The target is a DUF1353 domain-containing protein from Alphaproteobacteria.

Target sequence: MERFPDELVLRKLNGSEWEVQARFRYWSARLLWWIEVPAGFTTDLASIPWFGRWYVSVDGDHTKAAVVHDYLYTRASAATFPSLTRREADRVFREALRLRGVGPIKTWIMYAAVRIGGGRMYRDE

Starting binder sequence: MSKEEILMEVIKKIKQLPSDIYSALYNAMQASAGVDPPDIEYLIKTLFEKGGDPELYQLLKELF

Modelled complex:
């Protein structure tokens, strides 16, 4: 089963923002359900760590996981996942990173970074 | 020390590990796949047995 069956197509907006151009799905074994990121979703990819450049050699591997993670942080995703905690959304991020082939040390560091919560609000609106 | 500062120091110390200790850490984290959070006890044993950095050990404990 393809866990990421769709291509991620992003259009650069102003500044650091990107817009998802077509429906983008991820199957999460942790949630036993599809996470569907809708076309028109905008993200700054804030889940991508700004530090730890010694681990960053290929930028594409983690992008799909970051888009999923950013989407799970929104109130819009609560229509499908009303009881999803921030901790579980972060665990889904770690799951997706490993599926994309991000190494175990880098995955752990990126997970720790989102657990610390670097300025991001979880579904507060 | 903030958790962000702790994480930055952990990253710095991981970069400075001898290659055999780094490989041991890599293998320990690979073997812990699917465990939430990482198996800190296994990481501790690996670092201690290989003569790892005691400061890294303490930082890992504080982080999680």
């Amino acid at each position: 089963m393809e866990r990421f069956p769709d291509e991620l197509v992003l259009r650069k907006l102003n500044g650091s923002e990107w817009e998802v151009q077509a429906r983008f799905r991820y199957w999460s074994a942790r949630l036993l359900w599809w996470i569907e990121v809708p076309a028109g979703f905008t993200t700054d990819l804030a889940s991508i760590p700004w530090f730890g450049r010694w681990y960053v050699s290929v930028d594409g591997d983690h992008t799909k996981a970051a888009v999923v993670h950013d989407y799970l942080y929104t109130r819009a995703s609560a229509a499908t996942f009303p009881s999803l905690t921030r901790r579980e959304a972060d665990r889904v991020f770690r799951e997706a990173l490993r599926l994309r082939g991000v190494g175990p040390i880098k995955t752990w560091i990126m997970y720790a970074a989102v657990r610390i919560g670097g300025g991001r609000m979880y579904r507060d609106e | 020390m903030s958790k962000e500062e702790i994480l930055m120091e952990v990253i710095k110390k991981i970069k400075q590990l001898p290659s055999d200790i780094y490989s041991a850490l890599y293998n320990a984290m690979q073997a812990s796949a699917g465990v939430d959070p990482p198996d800190i006890e296994y990481l501790i044993k690996t670092l201690f047995e290989k003569g790892g950095d005691p400061e890294l050990y303490q930082l890992l404990k504080e982080l999680f």

All structures and binding effects described here are inferred by computation, not observed in experiments.

## Design 1: position 11

Changing the binder's isoleucine 11 to leucine is predicted to impair binding. In helix 1 of the parent sequence, Ile11 rests against the target's Phe51, Trp54 and Ile109. The variant cannot be placed reliably on the target, so its contacts are unknown. Leucine is the same size but branches farther from the backbone, which suggests that shape matters here.

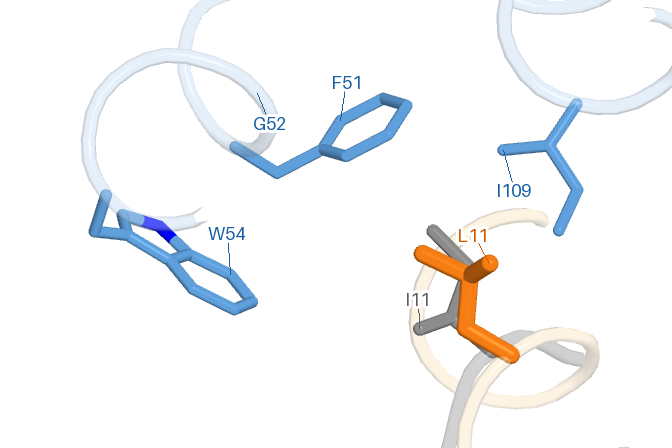
Isoleucine 11 to leucine near Phe51, Trp54 and Ile109, with the old side chain gray, the new one orange and target residues blue. The close-ups each come from a single predicted structure, whose polar contacts are dashed; the text follows the consensus of the predictions, so the two can differ.

## Design 2: position 37

With proline 37 changed to glutamate, predicted binding is stronger. The proline, in a binder loop, only grazes the target's Arg94. Glu37 forms salt bridges with the target's Arg87 and Arg91 and a hydrogen bond with Tyr111. A negative charge among these arginines probably outweighs the accompanying losses: binder Gln30's hydrogen bond to target Arg98, and binder Asp36's salt bridge to Arg94. This design becomes the parent sequence.

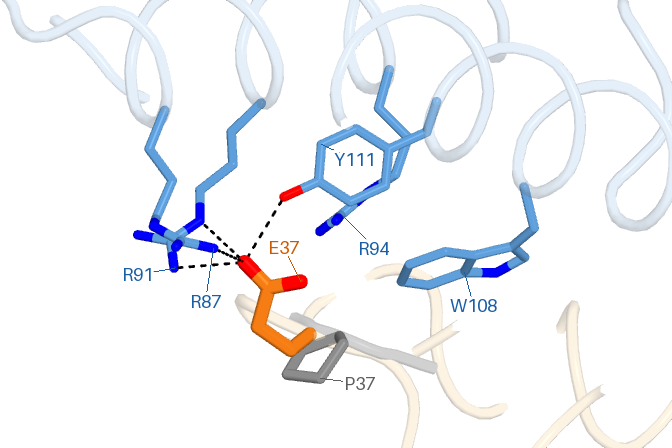
Proline 37 to glutamate, with target Arg87, Arg91, Arg94 and Tyr111.

## Design 3: positions 7 and 22

Substituting leucine 7 to alanine and tyrosine 22 to glutamate is expected to reduce affinity greatly. In the parent, Leu7 nestles among the target's Phe51, Ile109, Ala113 and Ile116, while Tyr22 covers Ile105. No dependable binding arrangement emerges for the variant. Alanine would leave a gap and glutamate would put charge against a nonpolar surface, so either could be responsible.

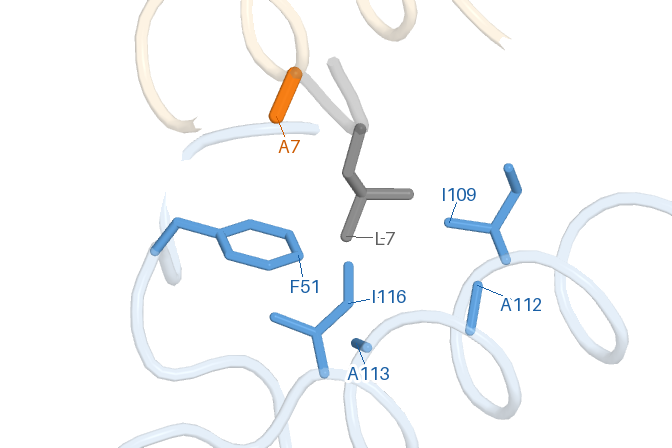
Leucine 7 to alanine, overlaid on the parent's pose, with target Phe51, Ile109, Ala113 and Ile116.

## Design 4: positions 8 and 32

The design combining methionine 8 to leucine with serine 32 to aspartate ranks far worse. Leu8 keeps methionine's contact with the target's Phe51. Asp32, like the serine, just brushes the target's Trp108, and it approaches Arg94 without forming a salt bridge. Binder Met29 and Glu37 lose their hydrogen bonds to Trp108 and Tyr111, respectively. The added charge may disturb this region, although neither substitution is tested alone.

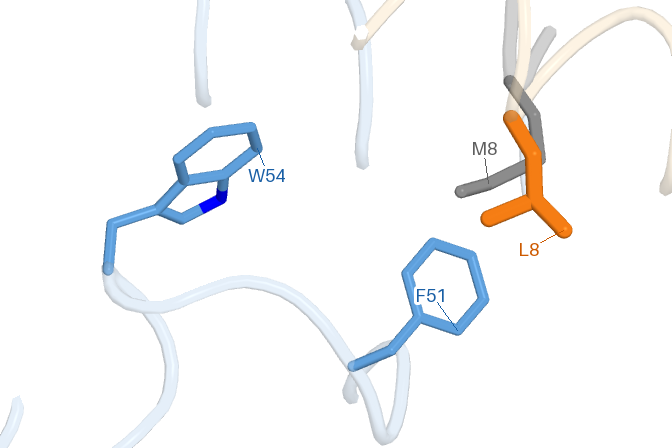
Methionine 8 to leucine beside target Phe51 and Trp54.

## Design 5: positions 32 and 37

Predicted binding is much weaker after changing serine 32 to alanine and glutamate 37 to glutamine. The variant's placement is too uncertain to assign contacts. Ser32 has little contact to lose, whereas neutral glutamine cannot reproduce Glu37's salt bridges with the target's Arg87 and Arg91. The missing charge is the likelier cause, but the alanine may contribute.

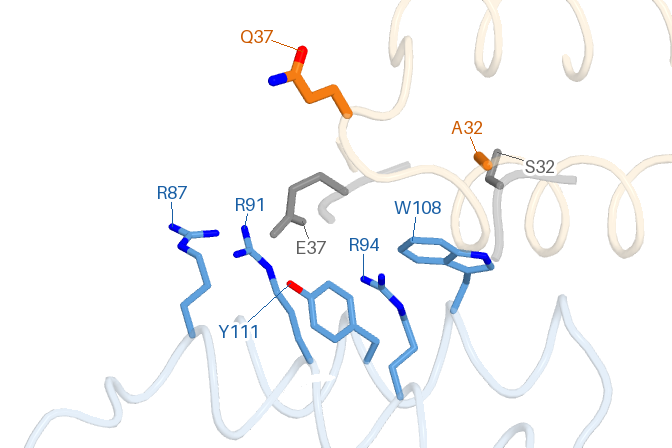
Glutamate 37 to glutamine and serine 32 to alanine, overlaid on the parent's pose, with target Arg87, Arg91, Trp108 and Tyr111.

## Design 6: positions 4 and 64

Together, glutamate 4 to leucine and phenylalanine 64 to tyrosine are predicted to weaken binding. Position 4 stays peripheral, with leucine only skimming the target's Trp50 and Ile116. Phe64 sits against the target's Ala112, but tyrosine hardly reaches it. Binder Leu7 also loses contact with target Ile109, and binder Ile14 with Ile105. The loss may reflect this rearranged packing, which cannot be traced to one substitution.

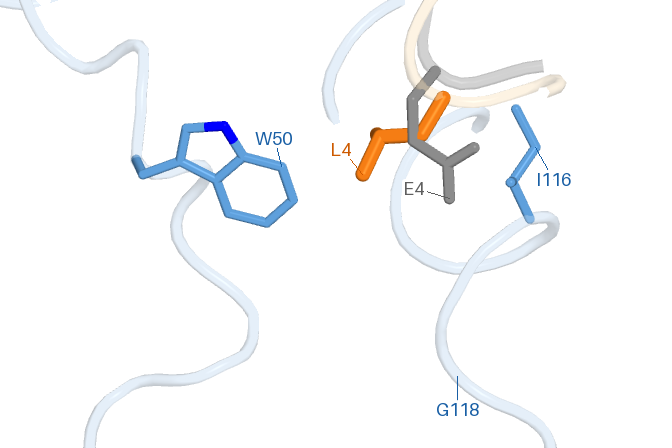
Glutamate 4 to leucine near target Trp50, Ile116 and Gly118.

## Design 7: positions 30 and 35

Changing glutamine 30 to glutamate and valine 35 to alanine is expected to enhance affinity. Glu30, in helix 2, keeps glutamine's contact with the target's Pro104 and adds a salt bridge to Arg98. Ala35 preserves valine's hydrogen bond to the target's Arg94, which comes from the backbone. The new charge pair is a plausible explanation, though it is not isolated here. Both substitutions enter the parent sequence.

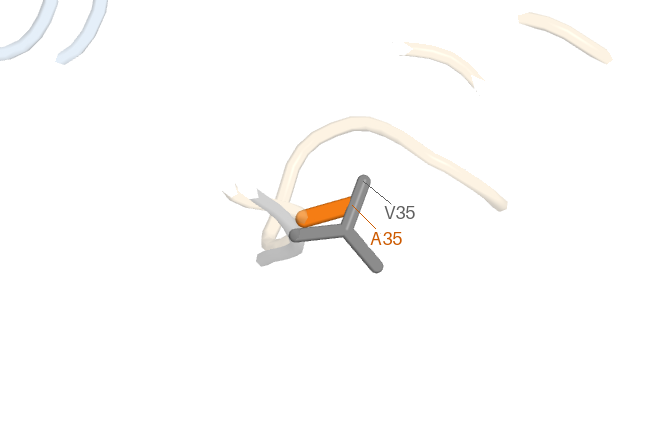
Valine 35 to alanine, with no target residue close enough to be drawn.

## Design 8: positions 26 and 60

A design with tyrosine 26 to alanine and leucine 60 to phenylalanine ranks worse. Tyr26 spans the target's Pro104 and Ile105, but the short alanine reaches only Ile105. Phe60 meets the target's Trp108, where the parent's leucine has no lasting contact. That addition apparently fails to make up for uncovering Pro104.

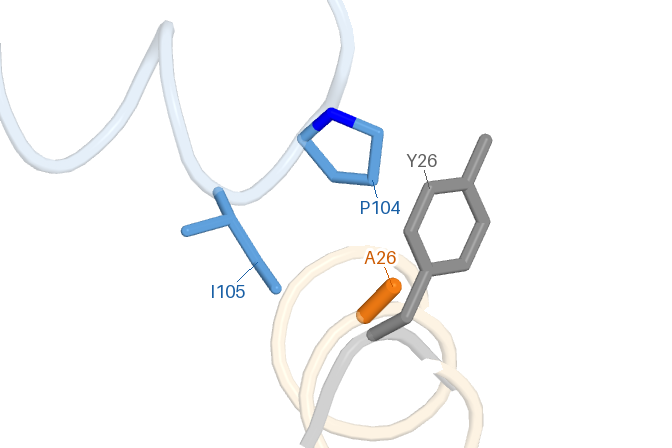
Tyrosine 26 to alanine beside target Pro104 and Ile105.

## Design 9: positions 3 and 14

Predicted binding is weaker with lysine 3 to methionine and isoleucine 14 to glutamate. Met3 lies against the target's Ile116, as lysine does. Glu14 retains the contact with target Ile105 and adds a hydrogen bond to Tyr55. Partly burying a charge may cost more than that bond returns, although an effect of Met3 cannot be excluded.

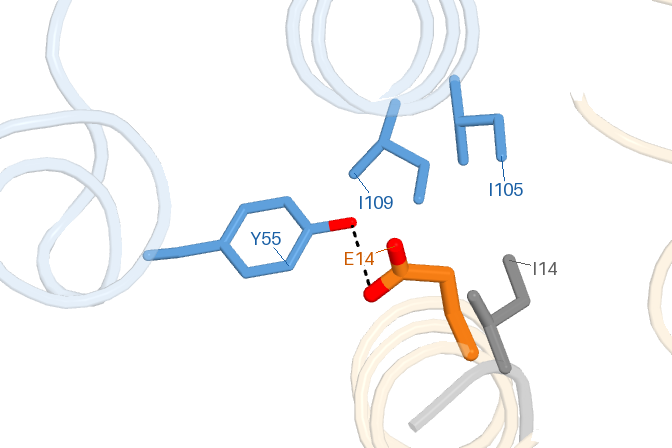
Isoleucine 14 to glutamate, with target Tyr55, Ile105 and Ile109.

## Design 10: position 60

On its own, leucine 60 to phenylalanine leaves predicted binding about the same. Neither side chain touches the target consistently in this comparison, and a few added contacts elsewhere bring no clear benefit. This points to Ala26 as the source of the loss in design 8. The parent keeps Leu60.

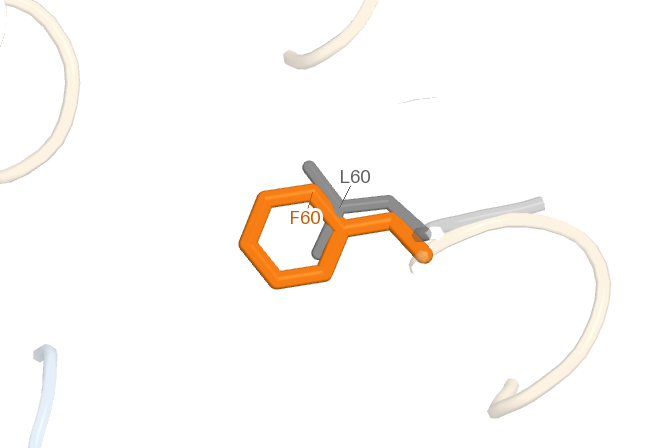
Leucine 60 to phenylalanine, with no target residue near enough to show.

## Design 11: positions 25 and 63

Pairing leucine 25 to methionine with leucine 63 to alanine makes little difference to predicted binding. Met25 takes over leucine's contact with the target's Ile105, while Ala63 largely withdraws from Ala112. Binder Leu7 picks up contact with Ala112, perhaps compensating. Neither substitution is carried forward.

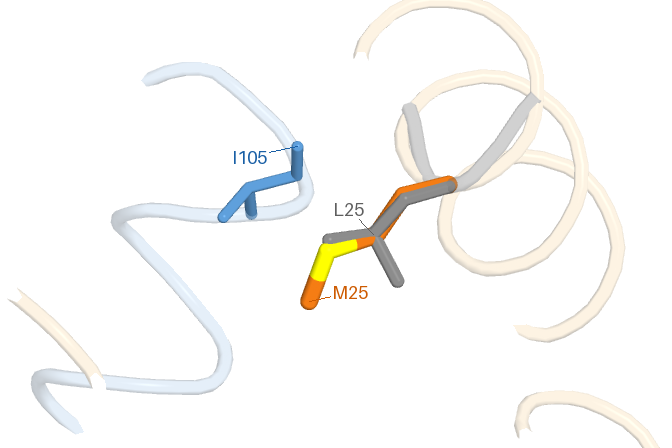
Leucine 25 to methionine beside target Ile105.

## Design 12: position 10

The design with valine 10 to leucine ranks about level with the parent sequence. Valine scarcely reaches the target's Ile109, whereas the longer leucine settles against it. This extra nonpolar contact seems insufficient by itself, and the parent stays unchanged.

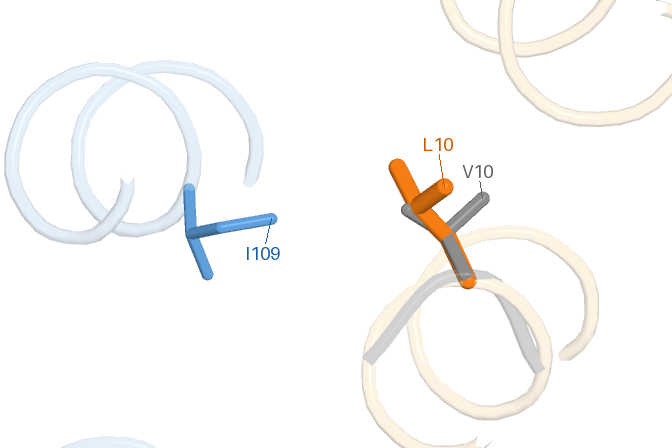
Valine 10 to leucine beside target Ile109.

## Design 13: position 30

Substituting glutamate 30 to isoleucine is predicted to impair binding. Isoleucine still touches the target's Pro104 but cannot form the salt bridge with Arg98. As this is the only substitution, it supports the inference from design 7 that the negative charge is useful.

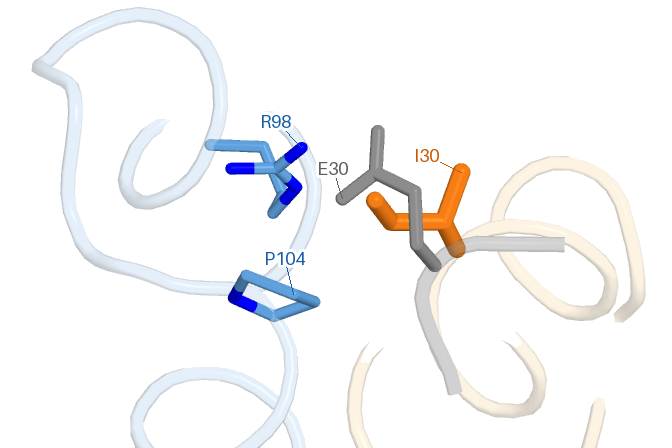
Glutamate 30 to isoleucine, with target Arg98 and Pro104.

## Design 14: position 26

Changing tyrosine 26 to leucine is expected to reduce affinity. Leucine touches both of tyrosine's target partners, Pro104 and Ile105, so the contacts do not explain the loss. The shorter side chain may simply cover them less well.

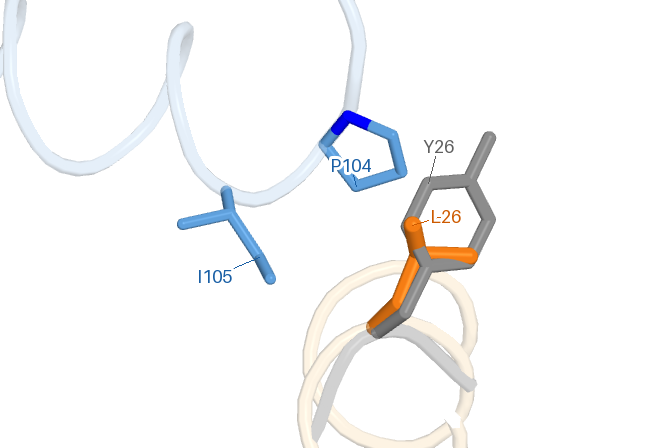
Tyrosine 26 to leucine against target Pro104 and Ile105.

## Design 15: positions 11 and 36

With isoleucine 11 to valine and aspartate 36 to glutamine, the design ranks far worse. Val11 still meets the target's Phe51 and Ile109, but touches Trp54 in place of Tyr55. Gln36 keeps the backbone hydrogen bond to target Arg94, yet loses aspartate's salt bridge with Arg30 and its contacts with Arg91. Both the lost charge and the smaller side chain at position 11 could contribute.

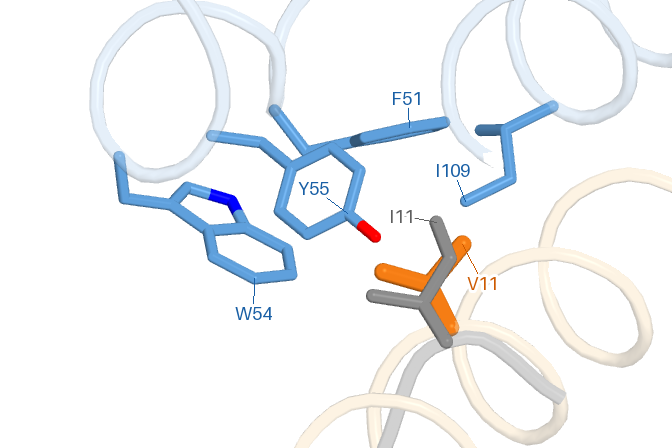
Isoleucine 11 to valine among target Phe51, Trp54, Tyr55 and Ile109.

## Design 16: positions 26 and 30

Predicted binding is essentially unchanged by tyrosine 26 to lysine together with glutamate 30 to aspartate. Asp30 preserves the salt bridge to the target's Arg98, and Lys26 lies along Pro104 and Ile105 as tyrosine does. Since alanine and leucine fare worse, reach may matter more than aromaticity at position 26, though Asp30 could mask a cost. The parent sequence is retained.

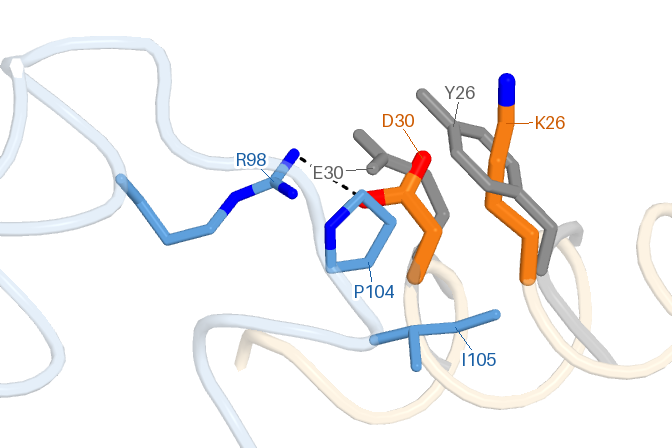
Tyrosine 26 to lysine and glutamate 30 to aspartate, with target Arg98, Pro104 and Ile105.

## Design 17: positions 10 and 63

Combining valine 10 to leucine with leucine 63 to isoleucine is predicted to strengthen binding. Leu10 again closes the gap to the target's Ile109. Ile63 trades leucine's firm contact with target Ala112 for light contact with Ala112 and Ile116, and binder Glu4 now rests on target Trp50. Because Leu10 alone is neutral, the gain appears to require Ile63, alone or in combination, though its own contacts do not show why. Both substitutions are kept.

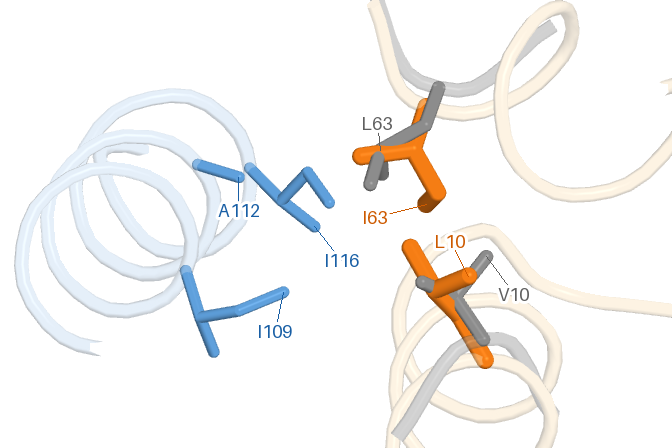
Leucine 63 to isoleucine and valine 10 to leucine, with target Ile109, Ala112 and Ile116.

## The resulting binder

Design 17 is the best overall. It carries Leu10, Glu30, Ala35, Glu37 and Ile63, has a confidently modelled interface, and ranks far better than the starting sequence.

Final binder sequence: MSKEEILMELIKKIKQLPSDIYSALYNAMEASAGADEPDIEYLIKTLFEKGGDPELYQLLKEIF

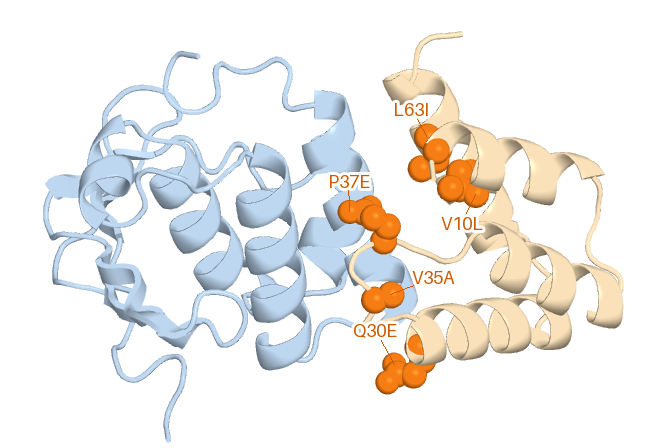
The final complex, with the target pale blue, the binder pale orange and side chains that differ from the start as orange spheres.

## What the predictions favor

The predictions favor acidic side chains facing the target's arginines. Binder Glu37 pairs with Arg87 and Arg91, Asp36 with Arg30 and Arg91, and Glu30 with Arg98, where aspartate also appears workable. The evidence is most direct at positions 30 and 37, which have single substitutions. Position 35 bonds through its backbone, so alanine suffices.

On the target's nonpolar surface, they favor well-fitted hydrophobic side chains. Binder Leu7 and Ile11 cover Phe51 and Ile109, with Leu10 and Ile63 a favorable pair nearby. Ile14, Tyr22, Leu25, Tyr26 and Met29 surround the target's Ile105, and Met29 and Phe64 meet Trp108. Position 26 seems to need a long side chain, and even leucine is a poor replacement for Ile11.

The models argue against neutralizing the acidic positions, shrinking residues 7, 11 or 26, or placing acids at 14, 22 or 32, though most of these warnings rest on paired substitutions. An added contact alone, as with Leu10, does not ensure stronger predicted binding.